Target, a DUF2288 domain-containing protein from Gammaproteobacteria: MSQQAPDPKDPQLLRQKLALETARIGWRELEAHHARGVVVQVADQLDLVEVAMQLISDNKPQFEAWLASGEIGPVADADAHTWHHESAAVWALVVAPWVLVQQRGENEAAGKPASARLQ

Starting nanobody, numbered sequentially along its chain: QVQLQESGGGLVQAGGSLRLSCAGSGRVLGSDQIAWFRQAPGKEREFVSSIIWSMNKTVYRDSVKGRFTIARDNAANAVYLQMNSLKPEDTAVYYCAARGSGLRYNYWGQGTQVTVSS

Computed backbone of the complex, before any changes:
Amino acid sequence: MSQQAPDPKDPQLLRQKLALETARIGWRELEAHHARGVVVQVADQLDLVEVAMQLISDNKPQFEAWLASGEIGPVADADAHTWHHESAAVWALVVAPWVLVQQRGENEAAGKPASARLQ
Amino acid sequence: QVQLQESGGGLVQAGGSLRLSCAGSGRVLGSDQIAWFRQAPGKEREFVSSIIWSMNKTVYRDSVKGRFTIARDNAANAVYLQMNSLKPEDTAVYYCAARGSGLRYNYWGQGTQVTVSS
């Protein structure tokens, strides 16, 4: 699902919308997106919705800083292989053309993205 | 057995150039994300540059943008870091690294010393 251009005057409404759009998805449903290079993994200590907000705002310096620090990046092929065989699920949020994913297990209270709590 | 090995370091005058090379096994060097880090004495290891094949993207630390270039040398099956307009503050041990799993770099070389004199 494509995201509308951001409304910089109302970041709270955009955050709320993104929280509602975040879903738990089986990795196997995302494998075609992974093959096309559009899946971006987000480290568990980051807020998935905040990353989406910065991406919608076209904050290229922040996106590159996260790539540089390793806080975001493509899913490693070894992890994709493991997740396939384990039938793993991930938290997913689409910010076209990207699909943001975050692994976080069932115990997500600490550091949990706000989106997971609104479902 | 060495999975990644850097070469090409040395002593160079400020303003000069060096080309570092990262060689390794095909599996490790074929990782989607290869990076260069550096560490000066008494400082934390810091990111320099990375190349991410699946995203067709190169990333650079701000202080090296325009001076350093990361690329693959297909003929040599290696990743290199071309370092131009070197400054004394670029003096460090340079490491190449590759991701195996997770968002962390799991494979590291032994490092190559780069010393830039004024």

The target site combines strand residues V39 to V42 and W98, helical F63, E64, L67, A68 and D79, and a loop from G70 to P74. All structures and binding effects here are computed, not measured. Each step mutates the template, the best design so far.

## Step 1

Problem: Binder R99 grazes target G73 and P74, G102 makes a backbone hydrogen bond with D79, and L103 packs against Q41 to A43, I72 and G73. Do R to E at position 99, G to I at 102 and L to Y at 103 loosen the hold?

Solution: Yes, the predicted hold is greatly reduced. No reliable pose emerges, and these CDR3 mutations cannot be judged separately.

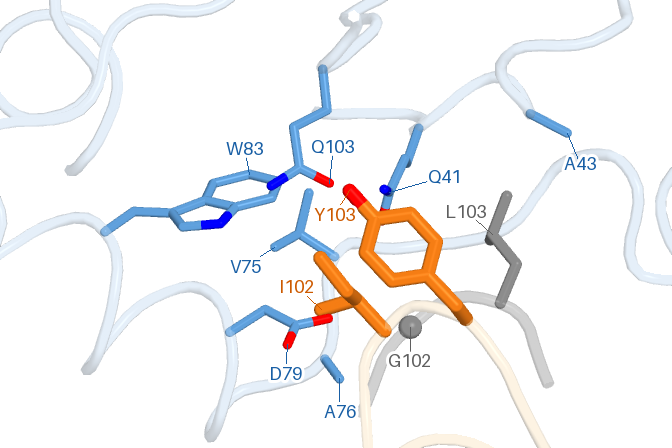
Positions 102 (G to I) and 103 (L to Y) on the template's pose near target Q41 and D79, with old side chains gray, new orange and target blue. Dashes in these pictures mark polar contacts in a single prediction; a bond that most other predictions lack is treated as absent in the text.

## Step 2

Problem: Binder S101 brushes target A76 and D79. Do R to N at position 99, S to D at 101 and G to Y at 102 hurt binding?

Solution: Yes, predicted binding suffers badly. The pose is uncertain, leaving the cause open.

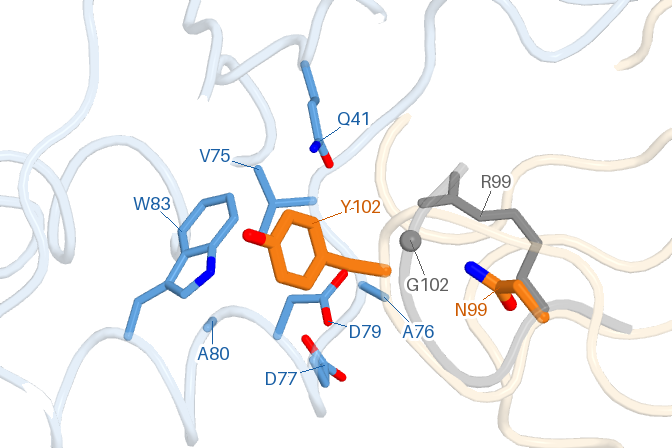
Positions 99 (R to N) and 102 (G to Y) on the template's pose near target A76 and D79.

## Step 3

Problem: Binder D32, like R99, only skims target P74. Are D to Y at position 32 and R to W at 99 worth pursuing?

Solution: No, the variant is predicted to bind far worse. W99 lies against target G70 and G73, but Y32 finds no steady partner, and binder K57 loses target F63.

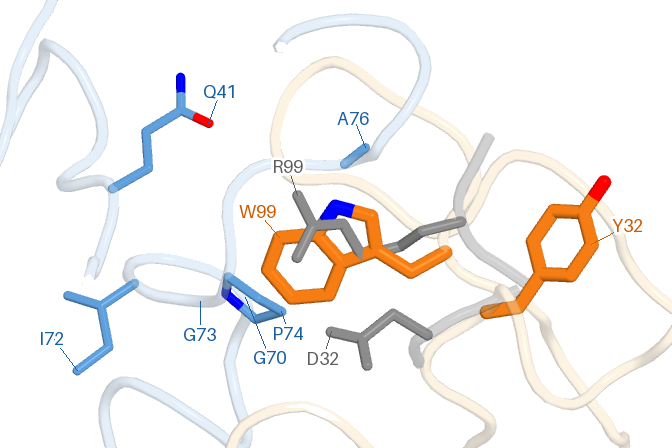
Positions 32 (D to Y) and 99 (R to W) near target G70, G73 and P74.

## Step 4

Problem: Binder K57 rests on target F63 and L67. What's the verdict on K to H at position 57 with R to D at 99?

Solution: Unfavorable: much weaker predicted binding. Without a dependable pose, neither mutation can be singled out.

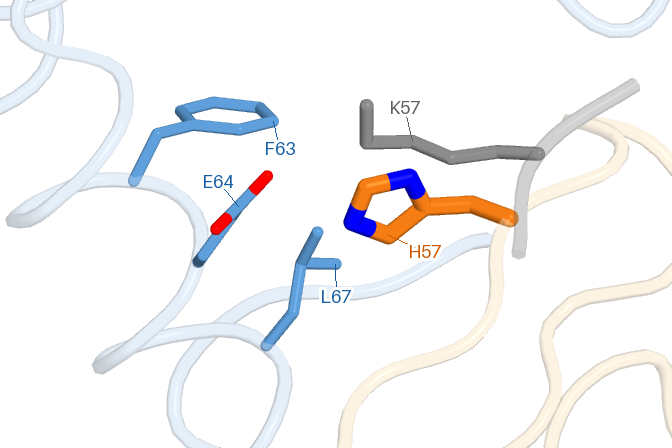
Position 57 (K to H) near target F63, E64 and L67.

## Step 5

Problem: Does R to F at position 99 alone, beside target G73 and P74, improve binding?

Solution: No, modelled binding is far worse. F99 meets target G70 and binder D32 gains P74, while K57 loses F63. The arginine seems to matter more than its light contacts suggest.

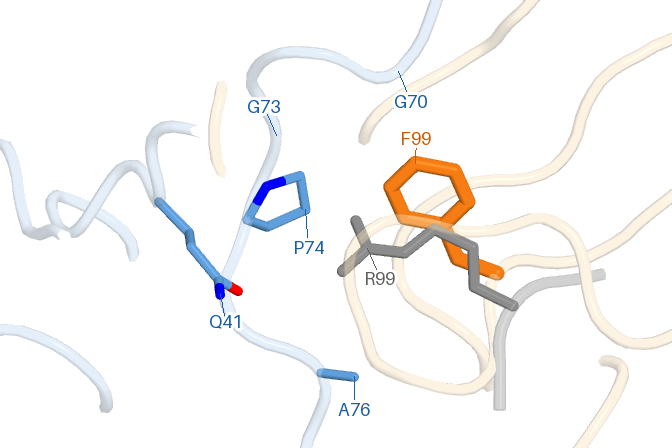
Position 99 (R to F) near target G70, G73 and P74.

## Step 6

Problem: Binder S54 grazes target G37 and P74, and G100 grazes A76 and A78. Do S to E at position 54, G to P at 100 and L to Y at 103 weaken the hold?

Solution: Yes, the computed hold falls sharply, with no trustworthy pose. Proline might distort CDR3, but any of these mutations could be responsible.

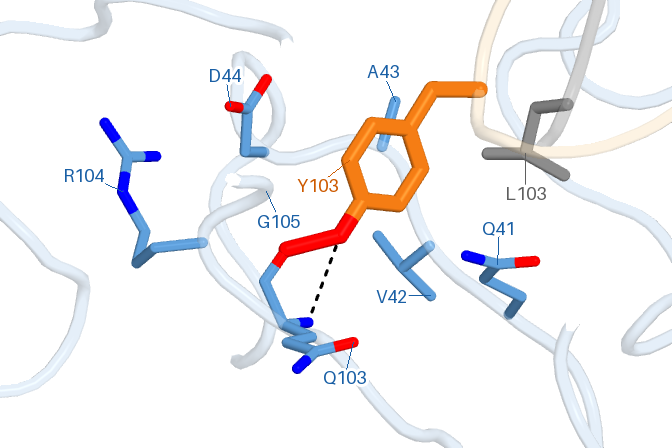
Position 103 (L to Y) near target Q41, V42 and A43.

## Step 7

Problem: Before ordering R to Q at position 99, next to target G73 and P74, does it hurt binding?

Solution: Yes, predicted binding suffers. Q99 just reaches target G70 and P74, and binder D32 gains P74. Glutamine costs less than phenylalanine, perhaps because it keeps some of arginine's polar, flexible character.

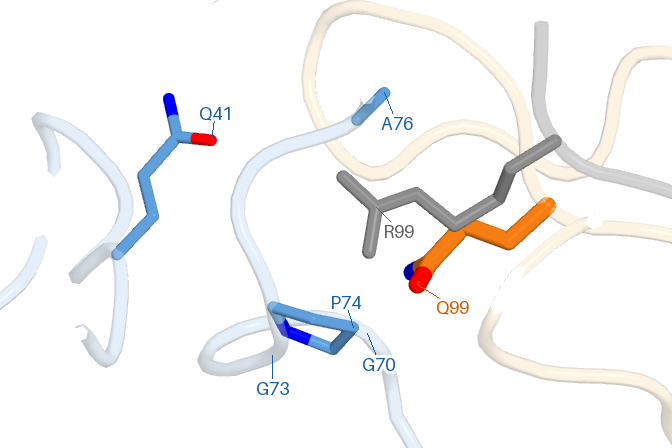
Position 99 (R to Q) near target G70 and P74.

## Step 8

Problem: Binder L103 sits between target Q41 and I72. Is L to F at position 103 with R to Y at 99 worth pursuing?

Solution: No, it is expected to bind far worse, and no clear pose forms. Replacing R99 could suffice, so F103 is not separately tested.

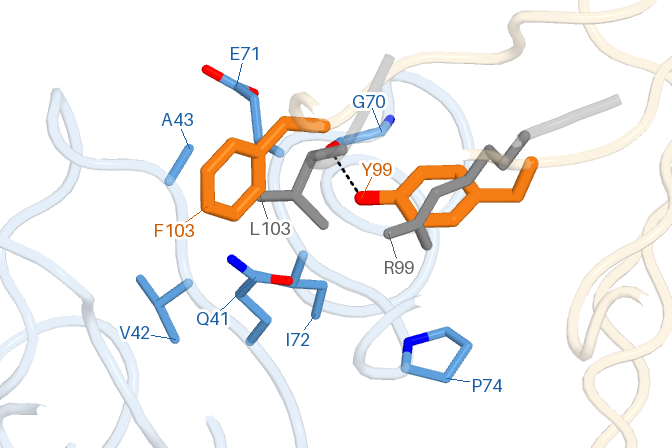
Positions 99 (R to Y) and 103 (L to F) near target Q41, I72 and P74.

## Step 9

Problem: Binder K57, G102 and L103 contact target F63 and L67, D79, and the Q41 patch, respectively. What's the verdict on K to M at position 57, G to D at 102 and L to M at 103?

Solution: Favorable: stronger predicted binding, so this becomes the template. M57 keeps target F63 and L67, plausibly suiting these hydrophobic residues better than charged lysine. M103 keeps leucine's partners except G73, and binder D32 gains P74. D102 retains the backbone bond despite bringing a like charge near D79. No single mutation can take the credit.

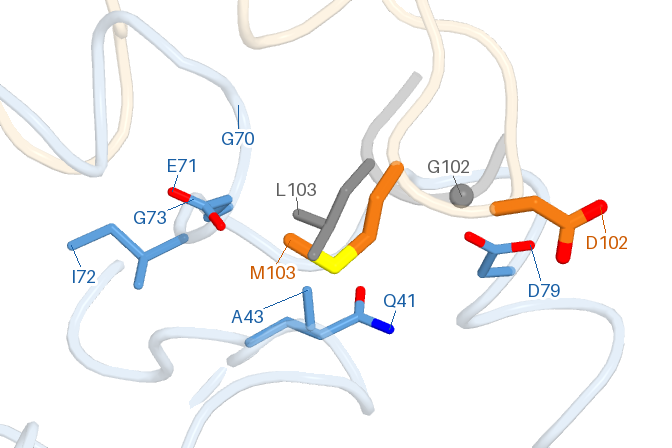
Positions 102 (G to D) and 103 (L to M) near target Q41, I72 and D79.

## Step 10

Problem: Binder V59 packs against target E64, L67 and A68. Does V to D at position 59 improve binding?

Solution: No, predicted binding is far worse, and the pose becomes unreliable. Aspartate probably puts a charge on a nonpolar patch, beside the equally negative E64.

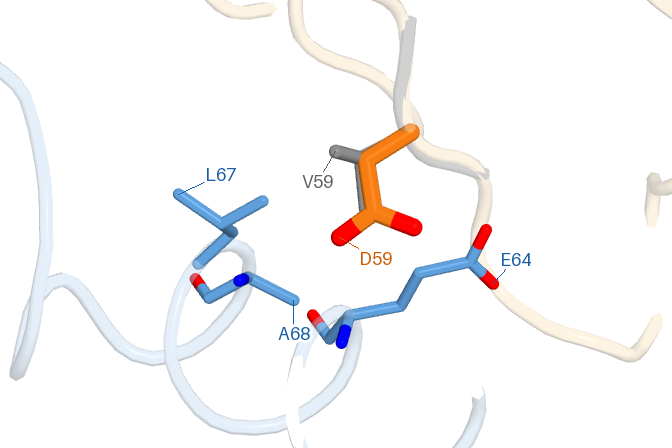
Position 59 (V to D) on the template's pose near target E64, L67 and A68.

## Step 11

Problem: Binder M103 covers target Q41 to A43 and I72. Does M to I at position 103 reduce the hold?

Solution: Yes, the predicted hold drops steeply. Yet I103 adds target E71, and binder Q33 and R99 gain hydrogen bonds to the backbone of L67 and P74. These contacts do not explain the loss; isoleucine's branch near the backbone may fit poorly.

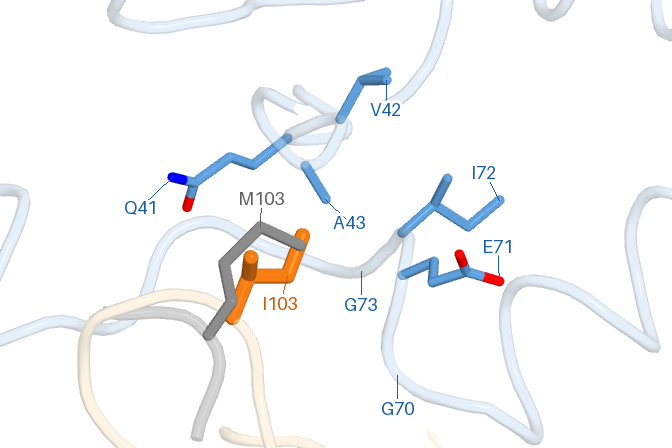
Position 103 (M to I) near target Q41, E71 and I72.

## Step 12

Problem: Binder M55 touches target F63, P74 and W98. Does M to F at position 55 hurt binding?

Solution: No, it is predicted to help, and it joins the template. F55 gives up target F63, keeps P74 and W98, and adds G37, V39, V40, L67 and G73. The broad ring likely fills this hydrophobic area more fully.

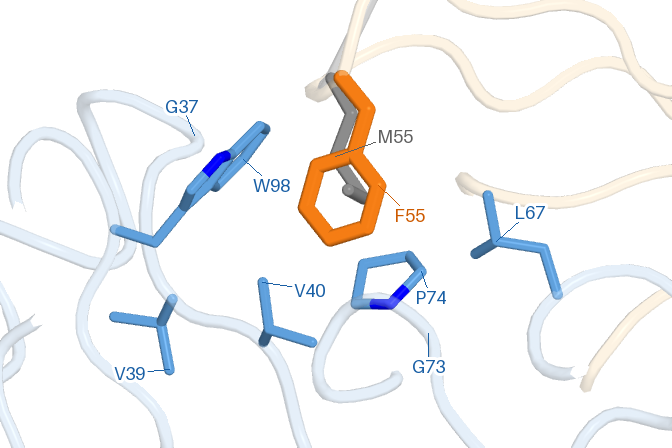
Position 55 (M to F) near target V39, V40, L67, P74 and W98.

## Step 13

Problem: Binder I52 leans on target L67 and P74. Is I to Y at position 52 worth pursuing?

Solution: No, this variant's modelled binding is far worse. Y52 hydrogen-bonds to the backbone of target L67 and I72 and adds G73, but binder M57 loses L67 and D102 leaves D79. In this setting, accommodating the ring may disturb other contacts.

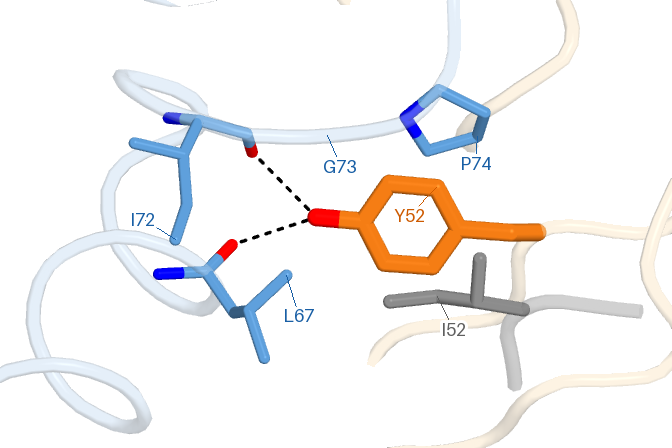
Position 52 (I to Y) near target L67, I72 and P74.

## Step 14

Problem: Binder W53, beside I52, has no steady target contact. What's the verdict on I to Y at position 52 together with W to K at 53?

Solution: Favorable: stronger predicted binding, and both enter the template. Y52 packs against target L67 and P74 and bonds to L67's backbone, while binder F55 loses G37. The D79 bond survives. K53 makes no lasting contact, yet it alone separates this variant from step 13, so it may act indirectly, letting CDR2 accommodate tyrosine.

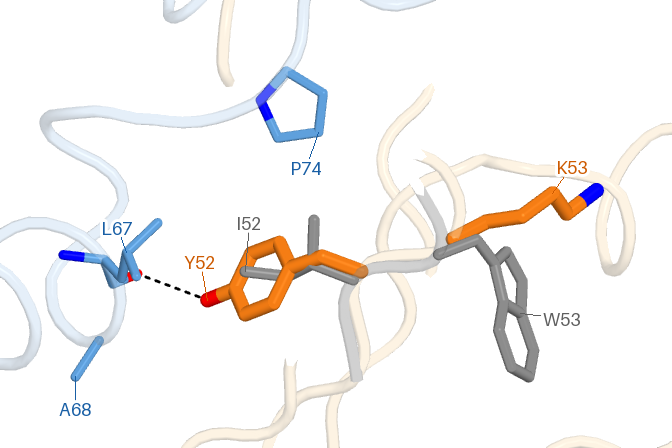
Positions 52 (I to Y) and 53 (W to K) near target L67 and P74.

## Step 15

Problem: Binder D32, Y52 and S54 all touch target P74, S54 only faintly. Do D to Y at position 32, Y to R at 52 and S to L at 54 improve binding?

Solution: No, computed binding is far worse. No convincing pose remains to show which mutation matters.

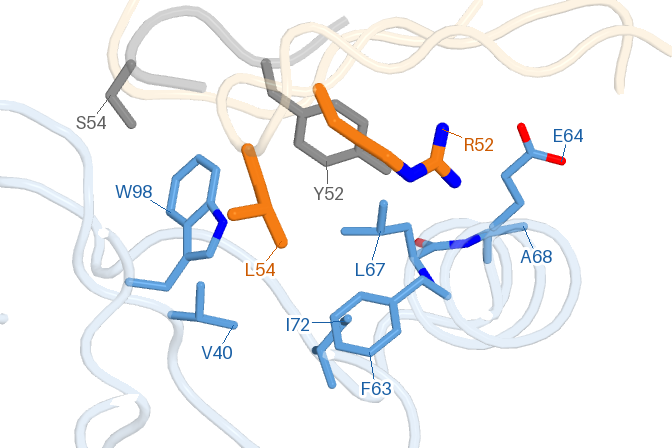
Positions 52 (Y to R) and 54 (S to L) near target F63, L67 and W98.

## Step 16

Problem: Binder D32 rests on target P74, and Y52 on L67 and P74. Do D to I at position 32 and Y to S at 52 loosen the hold?

Solution: Yes, the predicted hold is much reduced. I32 has no steady contact, and S52, probably too short for L67, keeps only P74. The pose shifts: binder R99 engages the target loop, but the D79 bond and binder K65's salt bridge to E64 disappear.

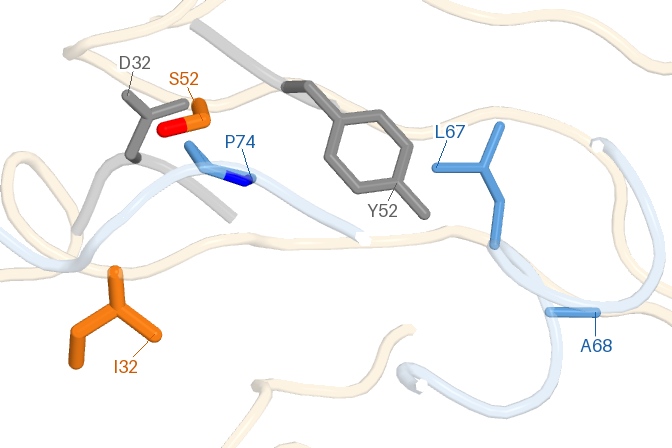
Positions 32 (D to I) and 52 (Y to S) near target L67 and P74.

## Step 17

Problem: Binder S54 skims target G37 and P74, and R99 now skims G70. Do S to G at position 54 and R to H at 99 hurt binding?

Solution: Yes, predicted binding suffers heavily, with no settled pose. This matches earlier R99 replacements, though G54 may contribute.

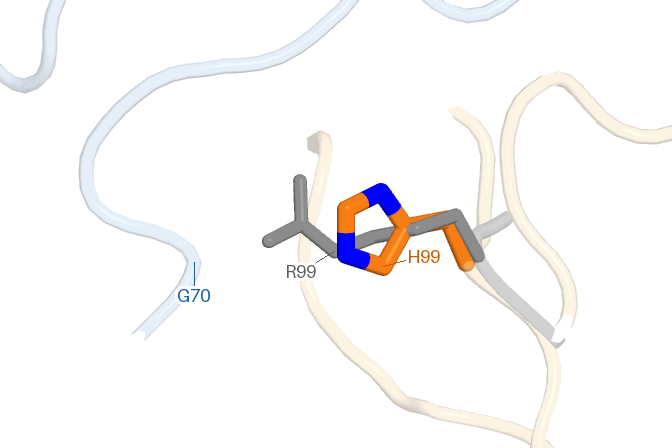
Position 99 (R to H) on the template's pose near target G70.

## Step 18

Problem: Binder Y52 both packs and hydrogen-bonds at target L67. Is Y to M at position 52 worth pursuing?

Solution: No, it is predicted to bind worse. M52 still meets L67 and P74 but lacks the hydrogen bond, suggesting that tyrosine's hydroxyl contributes here.

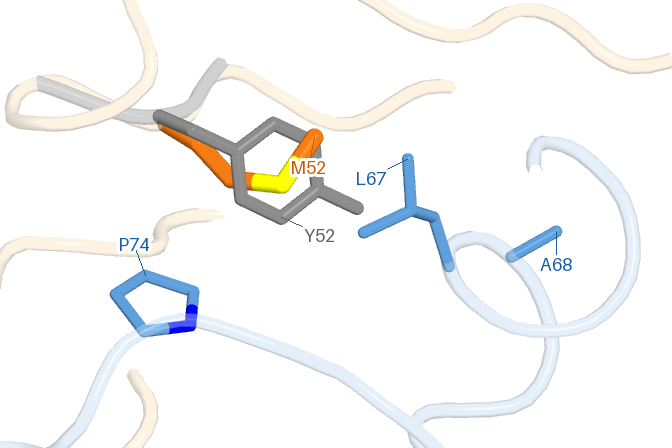
Position 52 (Y to M) near target L67 and P74.

## What the target wants

The best design, from step 14, is predicted to bind far better than the start: QVQLQESGGGLVQAGGSLRLSCAGSGRVLGSDQIAWFRQAPGKEREFVSSIYKSFNMTVYRDSVKGRFTIARDNAANAVYLQMNSLKPEDTAVYYCAARGSDMRYNYWGQGTQVTVSS

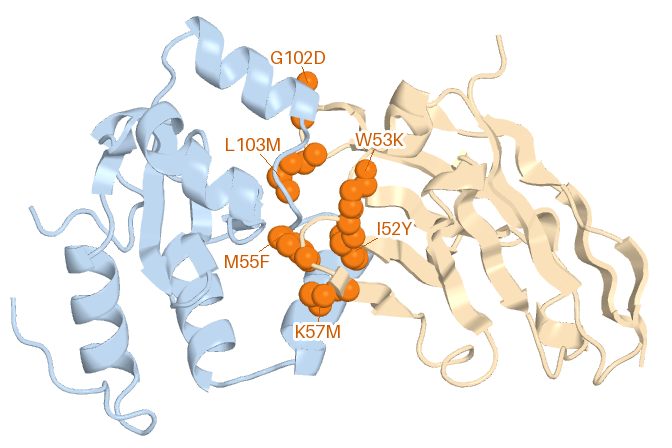
The final complex, target pale blue and binder pale orange, with changed side chains as orange spheres.

The predictions favor hydrophobic cover for target L67, P74, V39, V40 and W98, supplied by aromatic F55 and Y52, with M57 and a small nonpolar V59 alongside. Y52 adds a backbone hydrogen bond, but is favored with K53 and not with W53. Flexible M103 suits the target's Q41 to A43 and I72 patch. Binder D32 on P74, F47 on A68, K65's salt bridge to E64 and the backbone bond from position 102 to D79 complete the interface.

The predictions argue against aspartate at binder position 59, isoleucine at 103, and replacing Y52 once K53 is present. They also favor keeping R99, since every variant lacking it fares worse despite its slight contact with the target.